# Nanobody variants against a Fis family transcriptional regulator

A helical glutamate stood out at this site, met by both the CDR2 and CDR3 loops of the nanobody. It belonged to the target, a Fis family transcriptional regulator from Burkholderiaceae, or possibly one domain of it. All structures and outcomes here were computed, not measured.

Target sequence: MPKAIRDALSLEYHLQLEALRAGAGSLTALRILLRVAMAAAMLRELGYGGQHLHASDEYERIAGDAYESGEEGRYGFDRAAFCAFAALVTDHDAQLETAPVRVIDIVARQLERPGTAQ

Starting nanobody: EVQLVESGGGLVQPGGSLRLSCAASGFTFNAVDTIGWVRRAPGKGEELVARIYLVLEITSYADSVKGRFTISADISKNTAYLQMNSLRVEDTAVYYCAKQPLGLFSLDVYFDYWGQGTLVTVSS

Structure prediction before any mutation:
Amino acid sequence: MPKAIRDALSLEYHLQLEALRAGAGSLTALRILLRVAMAAAMLRELGYGGQHLHASDEYERIAGDAYESGEEGRYGFDRAAFCAFAALVTDHDAQLETAPVRVIDIVARQLERPGTAQ
Amino acid sequence: EVQLVESGGGLVQPGGSLRLSCAASGFTFNAVDTIGWVRRAPGKGEELVARIYLVLEITSYADSVKGRFTISADISKNTAYLQMNSLRVEDTAVYYCAKQPLGLFSLDVYFDYWGQGTLVTVSS
Repeated sequence: MPKAIRDALSLEYHLQLEALRAGAGSLTALRILLRVAMAAAMLRELGYGGQHLHASDEYERIAGDAYESGEEGRYGFDRAAFCAFAALVTDHDAQLETAPVRVIDIVARQLERPGTAQ
Repeated sequence: EVQLVESGGGLVQPGGSLRLSCAASGFTFNAVDTIGWVRRAPGKGEELVARIYLVLEITSYADSVKGRFTISADISKNTAYLQMNSLRVEDTAVYYCAKQPLGLFSLDVYFDYWGQGTLVTVSS
């Protein structure tokens, strides 16, 4: 993946993660980070990184807890939730650096298509 | 009382359309929940018609309804919908809304809350 595109994606993921750390995350932050969790798991299954990933249902549970605890559309991560998703984003940054663009495109298209389930 | 409430059922001619709604009452959907529509025709078992994983809007459909039915949801309104187009006589059934927690990676479909059902009759 071209460096400029990788850097833009990584910046977006880290900004959403910091918003959640500050208790100011939106539903969009949870959506973006769950898409990262799904993409990272798919890339790992294809042999591209992801050695520090939790089980995918762990990220769902953390996101669900954050959603349930939120107020007026604002959500936050406690320290454990932040650490889990920070490690996820770090592993995914490495995946985007090393995986072929065609493989990343396949994963991204699956995540954007209605009716796609893993 | 915690429940799912379906509405929008009725009598329609073949080729017609209906829109079913499913609202949470006494609780709110979690963004990581999955909402499903299950139907039971007279003398038949249950068929999972459609599912939506709310936060990512990932959907799946039974082969029997692909291209004709569309599931959607509005998390902020605690409501899911089933748009049913090009209805056929074999679509006649009681349609149940159901909720599954943590549904993104589950291979097994299990629902922890069910509605009471809404009758859809497709008849000439």

Numbering ran sequentially along each chain, with no antibody scheme. At the start, that glutamate, target E60, accepted hydrogen bonds from binder Y53 and the backbone of binder L104. CDR1 lay over target A63, G64 and Y67, while CDR2 reached target R31, R35 and M38. Each variant was built on the best nanobody so far, called the reference, and compared with it.

## L102R/F105R

In CDR3, L102 rested on target E60, and F105 on target M38, S56 and E60. Following L102R/F105R, the target was predicted to be bound better than by the starting nanobody, and this variant became the reference. R102 formed a salt bridge with target D57, while R105 found no lasting partner. A positive charge plausibly suited this acidic patch, though the pair alone could not assign credit.

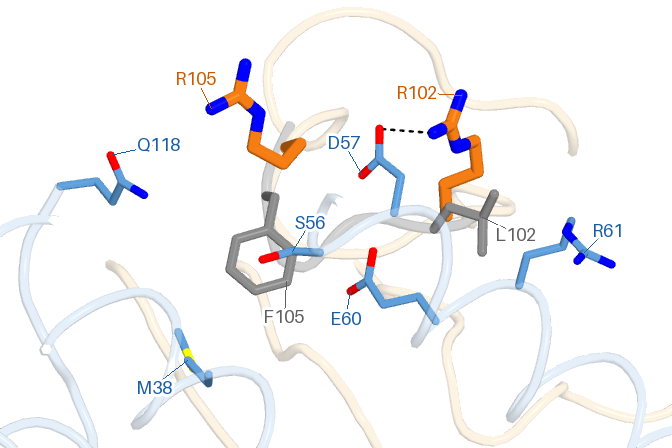
L102R/F105R near target M38, S56, D57, E60 and R61, with old side chains gray, new ones orange and target residues blue. Each close-up shows one of several predicted models, with close polar atoms joined by dashes; the text goes by what most predictions agree on, which may be fewer bonds.

## A31S/Y53Q

A31 in CDR1 touched target Y67, and Y53 in CDR2 lay against target E60 and hydrogen-bonded to it. The predicted affinity flag for A31S/Y53Q pointed sharply down. No reliable binding arrangement emerged. A more polar side chain beside target Y67, the loss of the ring beside target E60, or both could have been responsible.

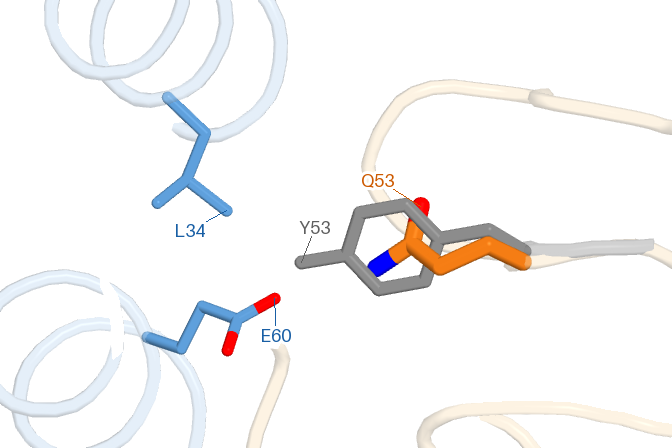
Y53Q laid onto the reference pose, with target L34 and E60.

## Y53R/L104V

Binder Y53 bonded to target E60 through its side chain; L104 did so through its backbone and also covered target M38. Y53R/L104V was logged with predicted affinity greatly worsened. The nanobody could not be placed with confidence. Arginine may have fitted poorly despite its complementary charge, or the shorter, beta-branched valine may have disturbed CDR3.

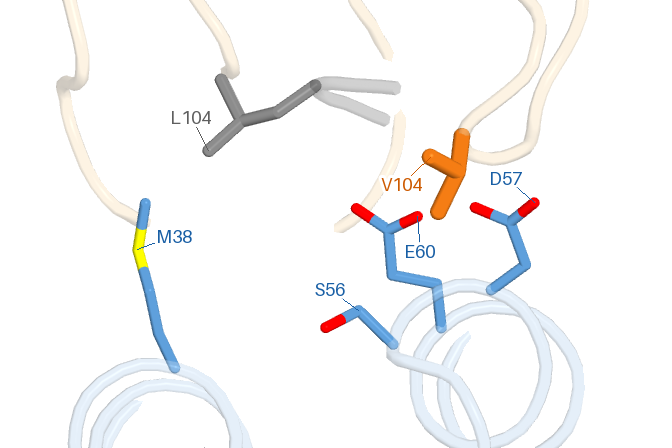
L104V laid onto the reference pose, with target M38, S56, D57 and E60.

## L56K/T59H

In CDR2, L56 lay across target R31, L34 and R35, and T59 hydrogen-bonded to the backbone of target G115. Following L56K/T59H, the target was predicted to be bound far worse than by the reference. The model gave no trustworthy pose. Lysine would have brought positive charge beside target arginines, and histidine might have broken the backbone bond, but their effects were not separated.

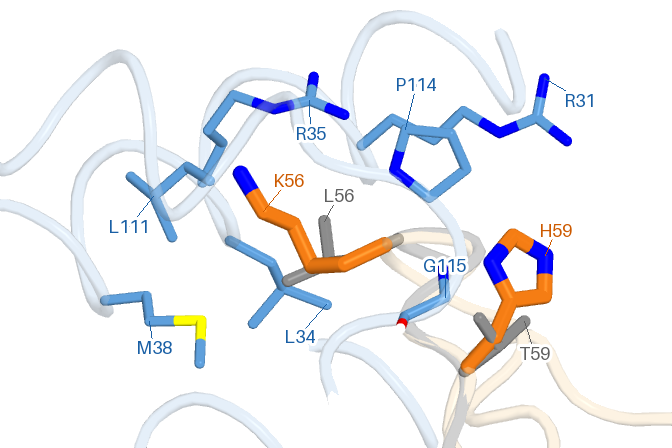
L56K/T59H laid onto the reference pose, with target R31, L34, R35 and G115.

## R105F

Binder R105 had no persistent contact with the target. The predicted affinity flag for R105F stayed about flat, and the reference kept its arginine. The restored ring met target M38, S56 and E60, and the backbone of binder G103 gained a hydrogen bond to target E60. These contacts brought no clear advantage, which suggested that L102R accounted for the earlier gain.

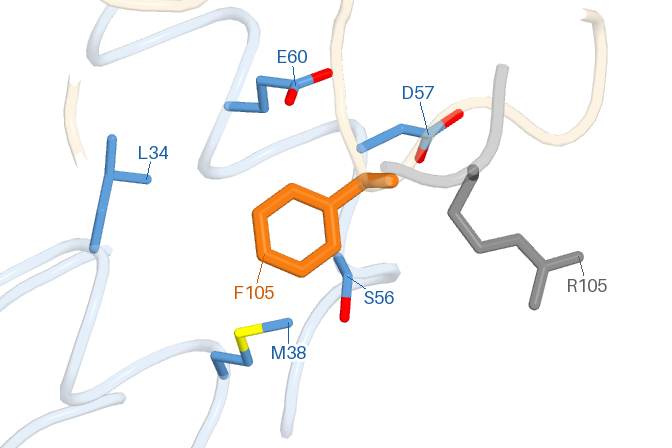
R105F with target L34, M38, S56, D57 and E60.

## R51L

R51, at the base of CDR2, made no sustained contact with the target. R51L was logged with a large loss of predicted affinity. No dependable pose remained, and direct contacts did not explain why. The arginine may have supported the shape of the binding loops from within the nanobody.

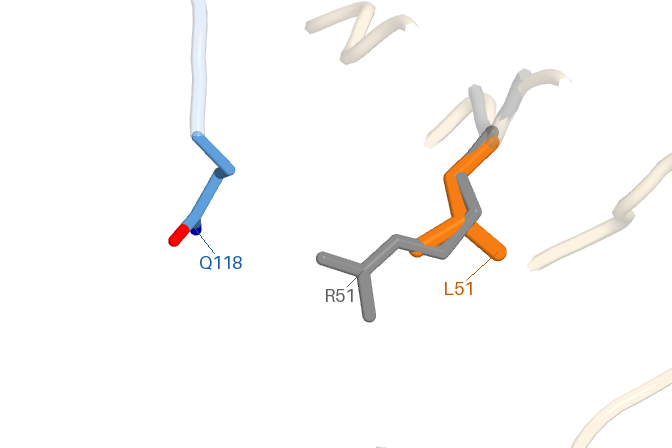
R51L laid onto the reference pose, with target Q118.

## F29V

F29 in CDR1 only grazed target Y67. Following F29V, the target was predicted to be bound worse than by the reference. Valine grazed the same residue, but the nanobody moved. Binder V55 lost its backbone hydrogen bond and packing with target R31, and binder V32 left target G64. New contacts with target L27, E68 and P114 did not compensate. The phenylalanine had probably helped hold CDR1 in shape.

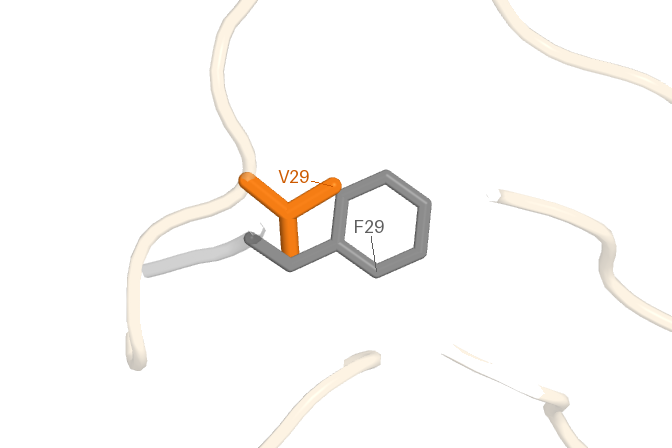
F29V, with no target residue close enough to be drawn.

## P101R/R105F

Neither P101 nor R105 in CDR3 engaged the target consistently. The predicted affinity flag for P101R/R105F went up, and both replacements entered the reference. R101 brushed target E68, F105 settled against target S56 and E60, and binder R102 now leaned on target R61. Since R105F alone had been about neutral, P101R was the likely source, perhaps through attraction to target E68 or release of the proline's backbone constraint.

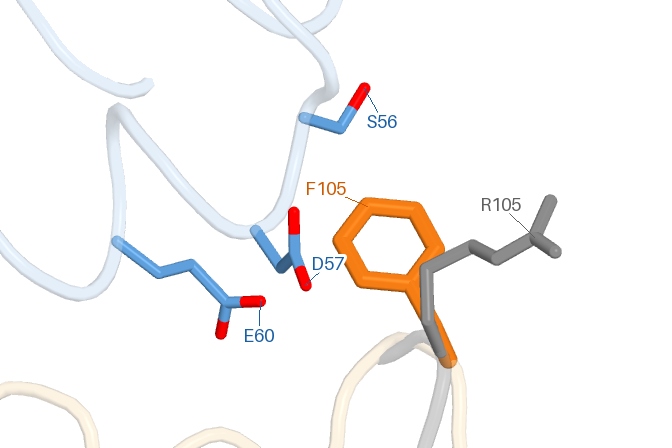
R105F with target S56, D57 and E60.

## A31I/V55Y

Binder A31 touched target Y67, while V55 sat against target L27 and R31, its backbone bonded to the latter. A31I/V55Y was logged with predicted affinity much worsened. I31 extended to target L27 and L30, and Y55 kept the backbone bond but lay on target L34 and M38. The nanobody repositioned, and binder Y53 lost its hold on target E60. The added bulk seemed to have displaced a better arrangement, despite a new salt bridge from binder E57 to target R31.

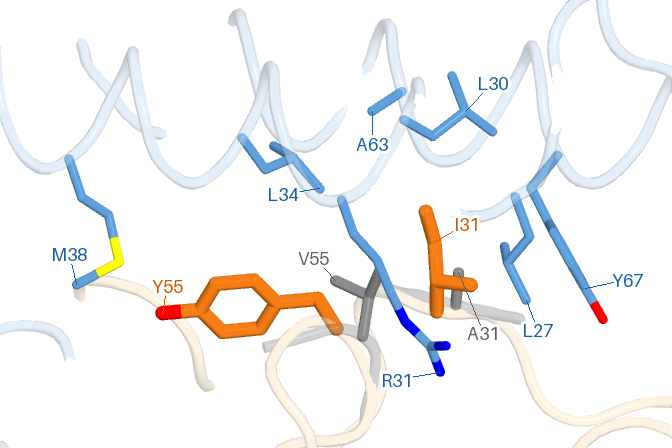
A31I/V55Y with target L27, L30, R31, L34, M38 and Y67.

## I58A/F105R

Binder I58 lay against target M38, and F105 against target S56 and E60. Following I58A/F105R, the target was predicted to be bound less well than by the reference. A58 no longer reached the target, R105 formed a salt bridge with target E45, and binder R102 drew away from target E60 and R61. Lost hydrophobic cover on the methionine was a plausible cause, given the earlier tolerance at binder position 105, although I58A was not tested alone.

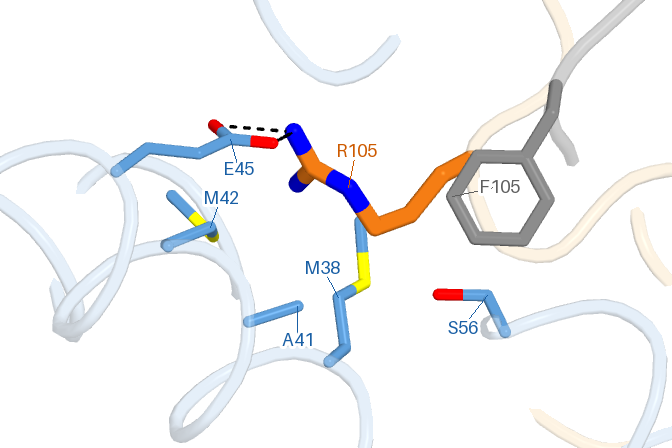
F105R, with the old binder laid onto the new pose, near target M38, A41, M42, E45 and S56.

## R102G

Binder R102 ran alongside target E60 and R61, its charge close to that of the target arginine. The predicted affinity flag for R102G pointed up, and the glycine was carried into the reference. G102 made only faint contact with target E60. Removing the side chain probably relieved repulsion from target R61 and may have let the loop relax. The salt bridge to target D57 that had first accompanied the arginine was already absent from the preceding reference.

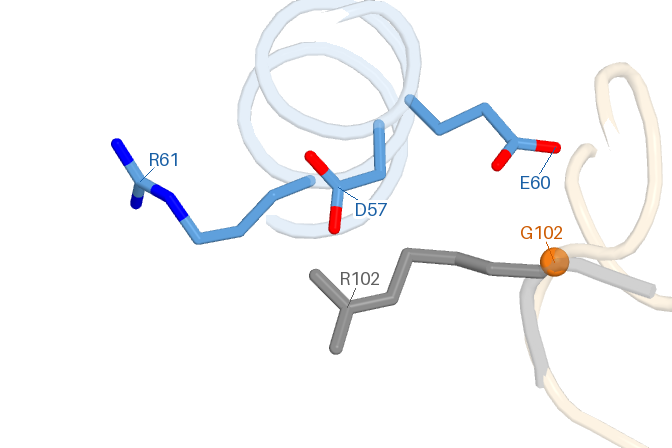
R102G with target D57, E60 and R61.

## I52Y/F105N

I52 in CDR2 had no regular target partner, whereas F105 now touched target A37, M38, S56 and E60. I52Y/F105N was logged with predicted affinity roughly maintained, and the reference stood. Neither new side chain held a target contact, though binder L104 gained one with target S56. The ring at binder position 105 again appeared dispensable.

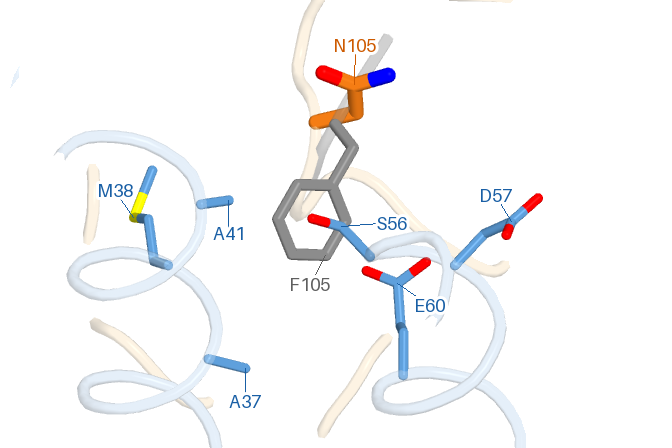
F105N with target A37, M38, S56 and E60.

## I52V/F105H

Binder I52 again began without a target partner, and F105 against target A37, M38, S56 and E60. Following I52V/F105H, the target was predicted to be bound about as well as by the reference, which was retained. V52 stayed out of contact, and H105 kept only target S56. Both positions seemed tolerant of changes in size and chemistry.

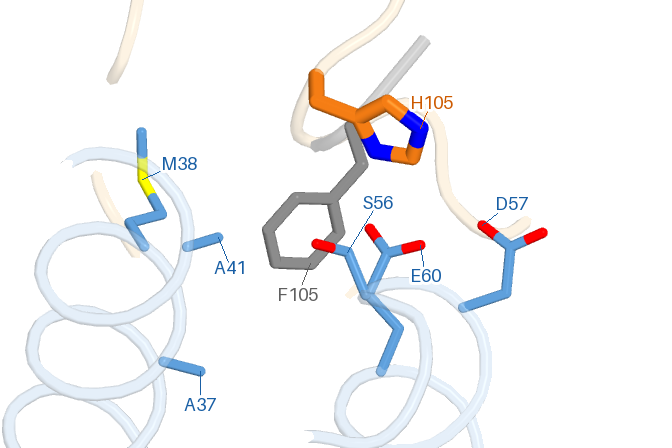
F105H with target A37, M38, S56 and E60.

## A31I/Y53Q

Binder A31 rested on target Y67, and Y53 supplied packing and a hydrogen bond to target E60. The predicted affinity flag for A31I/Y53Q read about flat, leaving the reference unchanged. Q53 scarcely reached the glutamate, while I31 spread over target L27, L30 and Y67. Hydrophobic gains may have offset the lost bond, which serine in A31S/Y53Q could hardly have done. CDR3 also differed between those variants, so the comparison was imperfect.

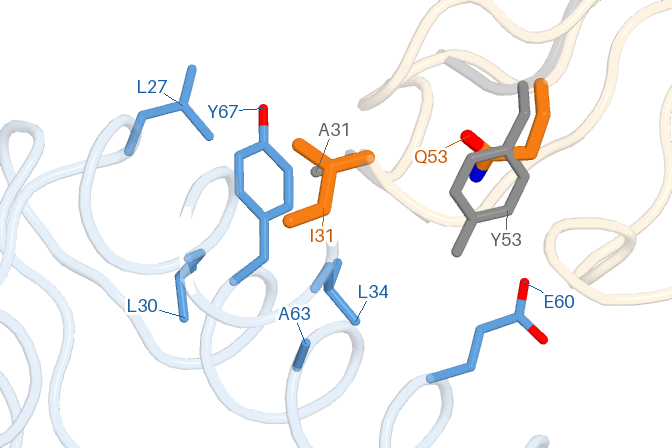
A31I/Y53Q with target L27, L30, L34, E60, A63 and Y67.

## N30H

N30 in CDR1 hydrogen-bonded to the backbone of target G64 and nestled against that glycine and target Y67. N30H was logged with predicted affinity severely worsened. Histidine kept those interactions, and only binder V32's contact with target A63 disappeared. The contacts did not explain so large a drop; the ring may have fitted awkwardly this close to the helix.

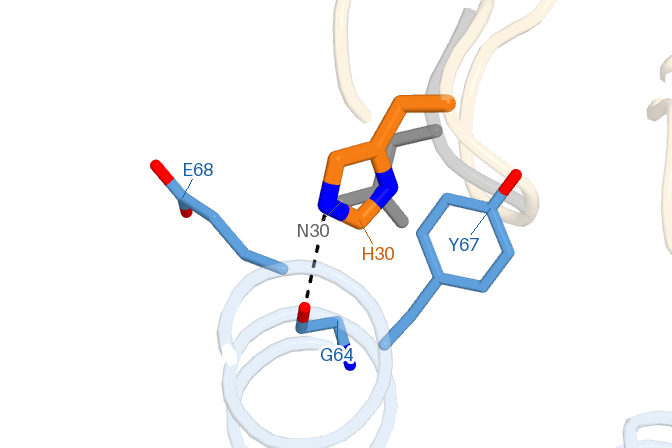
N30H with target G64, Y67 and E68.

## A31F/L56W

Binder A31 met target Y67, and L56 spanned target R31, L34 and R35. Following A31F/L56W, the target was predicted to be bound worse than by the reference. F31 reached target L27, L30, R31, L34, A63 and Y67, and W56 covered target L34, R35 and M38. However, binder V32 came off target A63 and G64, and binder Y53 stopped packing against target E60. The large rings probably crowded out their neighbors.

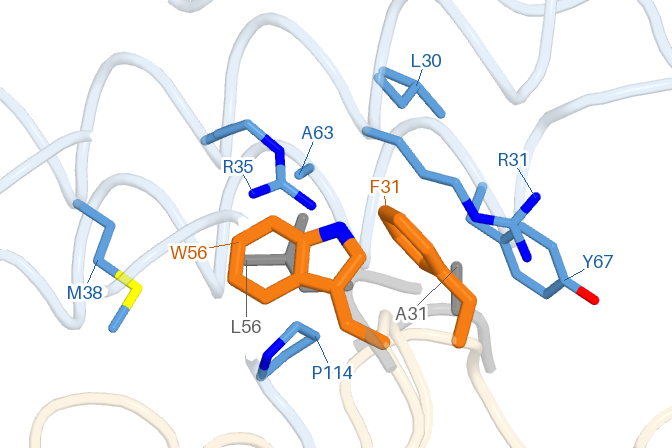
A31F/L56W with target L30, R31, R35, M38, A63 and Y67.

## The final reference

The best design in the series was the R102G variant, which differed from the start by P101R/L102G. It was predicted to bind far better than the start. In its confidently modelled interface, binder R101 formed a salt bridge with target E68, and the backbones of binder G103 and L104 hydrogen-bonded to target E60.

Final nanobody: EVQLVESGGGLVQPGGSLRLSCAASGFTFNAVDTIGWVRRAPGKGEELVARIYLVLEITSYADSVKGRFTISADISKNTAYLQMNSLRVEDTAVYYCAKQRGGLFSLDVYFDYWGQGTLVTVSS

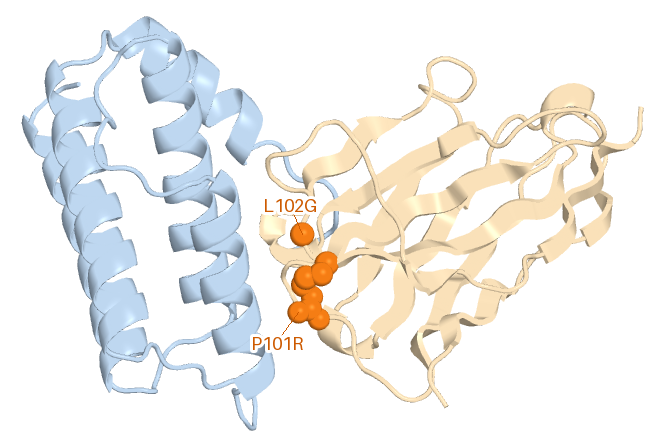
The whole final complex, with the target pale blue, the binder pale orange and the side chains that differ from the start as orange spheres.

## What the predictions favored

The predictions favored a binder that surrounded target E60 with hydrogen bonds from Y53 and the CDR3 backbone. In that loop, they preferred arginine at 101, facing target E68, and glycine at 102, near target R61. Binder positions 52 and 105 accepted varied side chains.

Elsewhere, the favored binder set compact N30, A31 and V32 against target A63, G64 and Y67. Its medium-sized aliphatic residues V55, L56, I58 and L104 covered the helical face from target L27 to M38. Binder F29 and R51 were worth keeping despite little direct contact, probably as loop supports.

The predictions argued against histidine at binder position 30. Paired replacements also cast doubt on lysine at 56, alanine at 58, and bulk added at 31 together with 55 or 56. Giving up Y53 was tolerated only in the variant that also carried I31. Extra contacts did not improve predicted binding when they displaced the existing fit.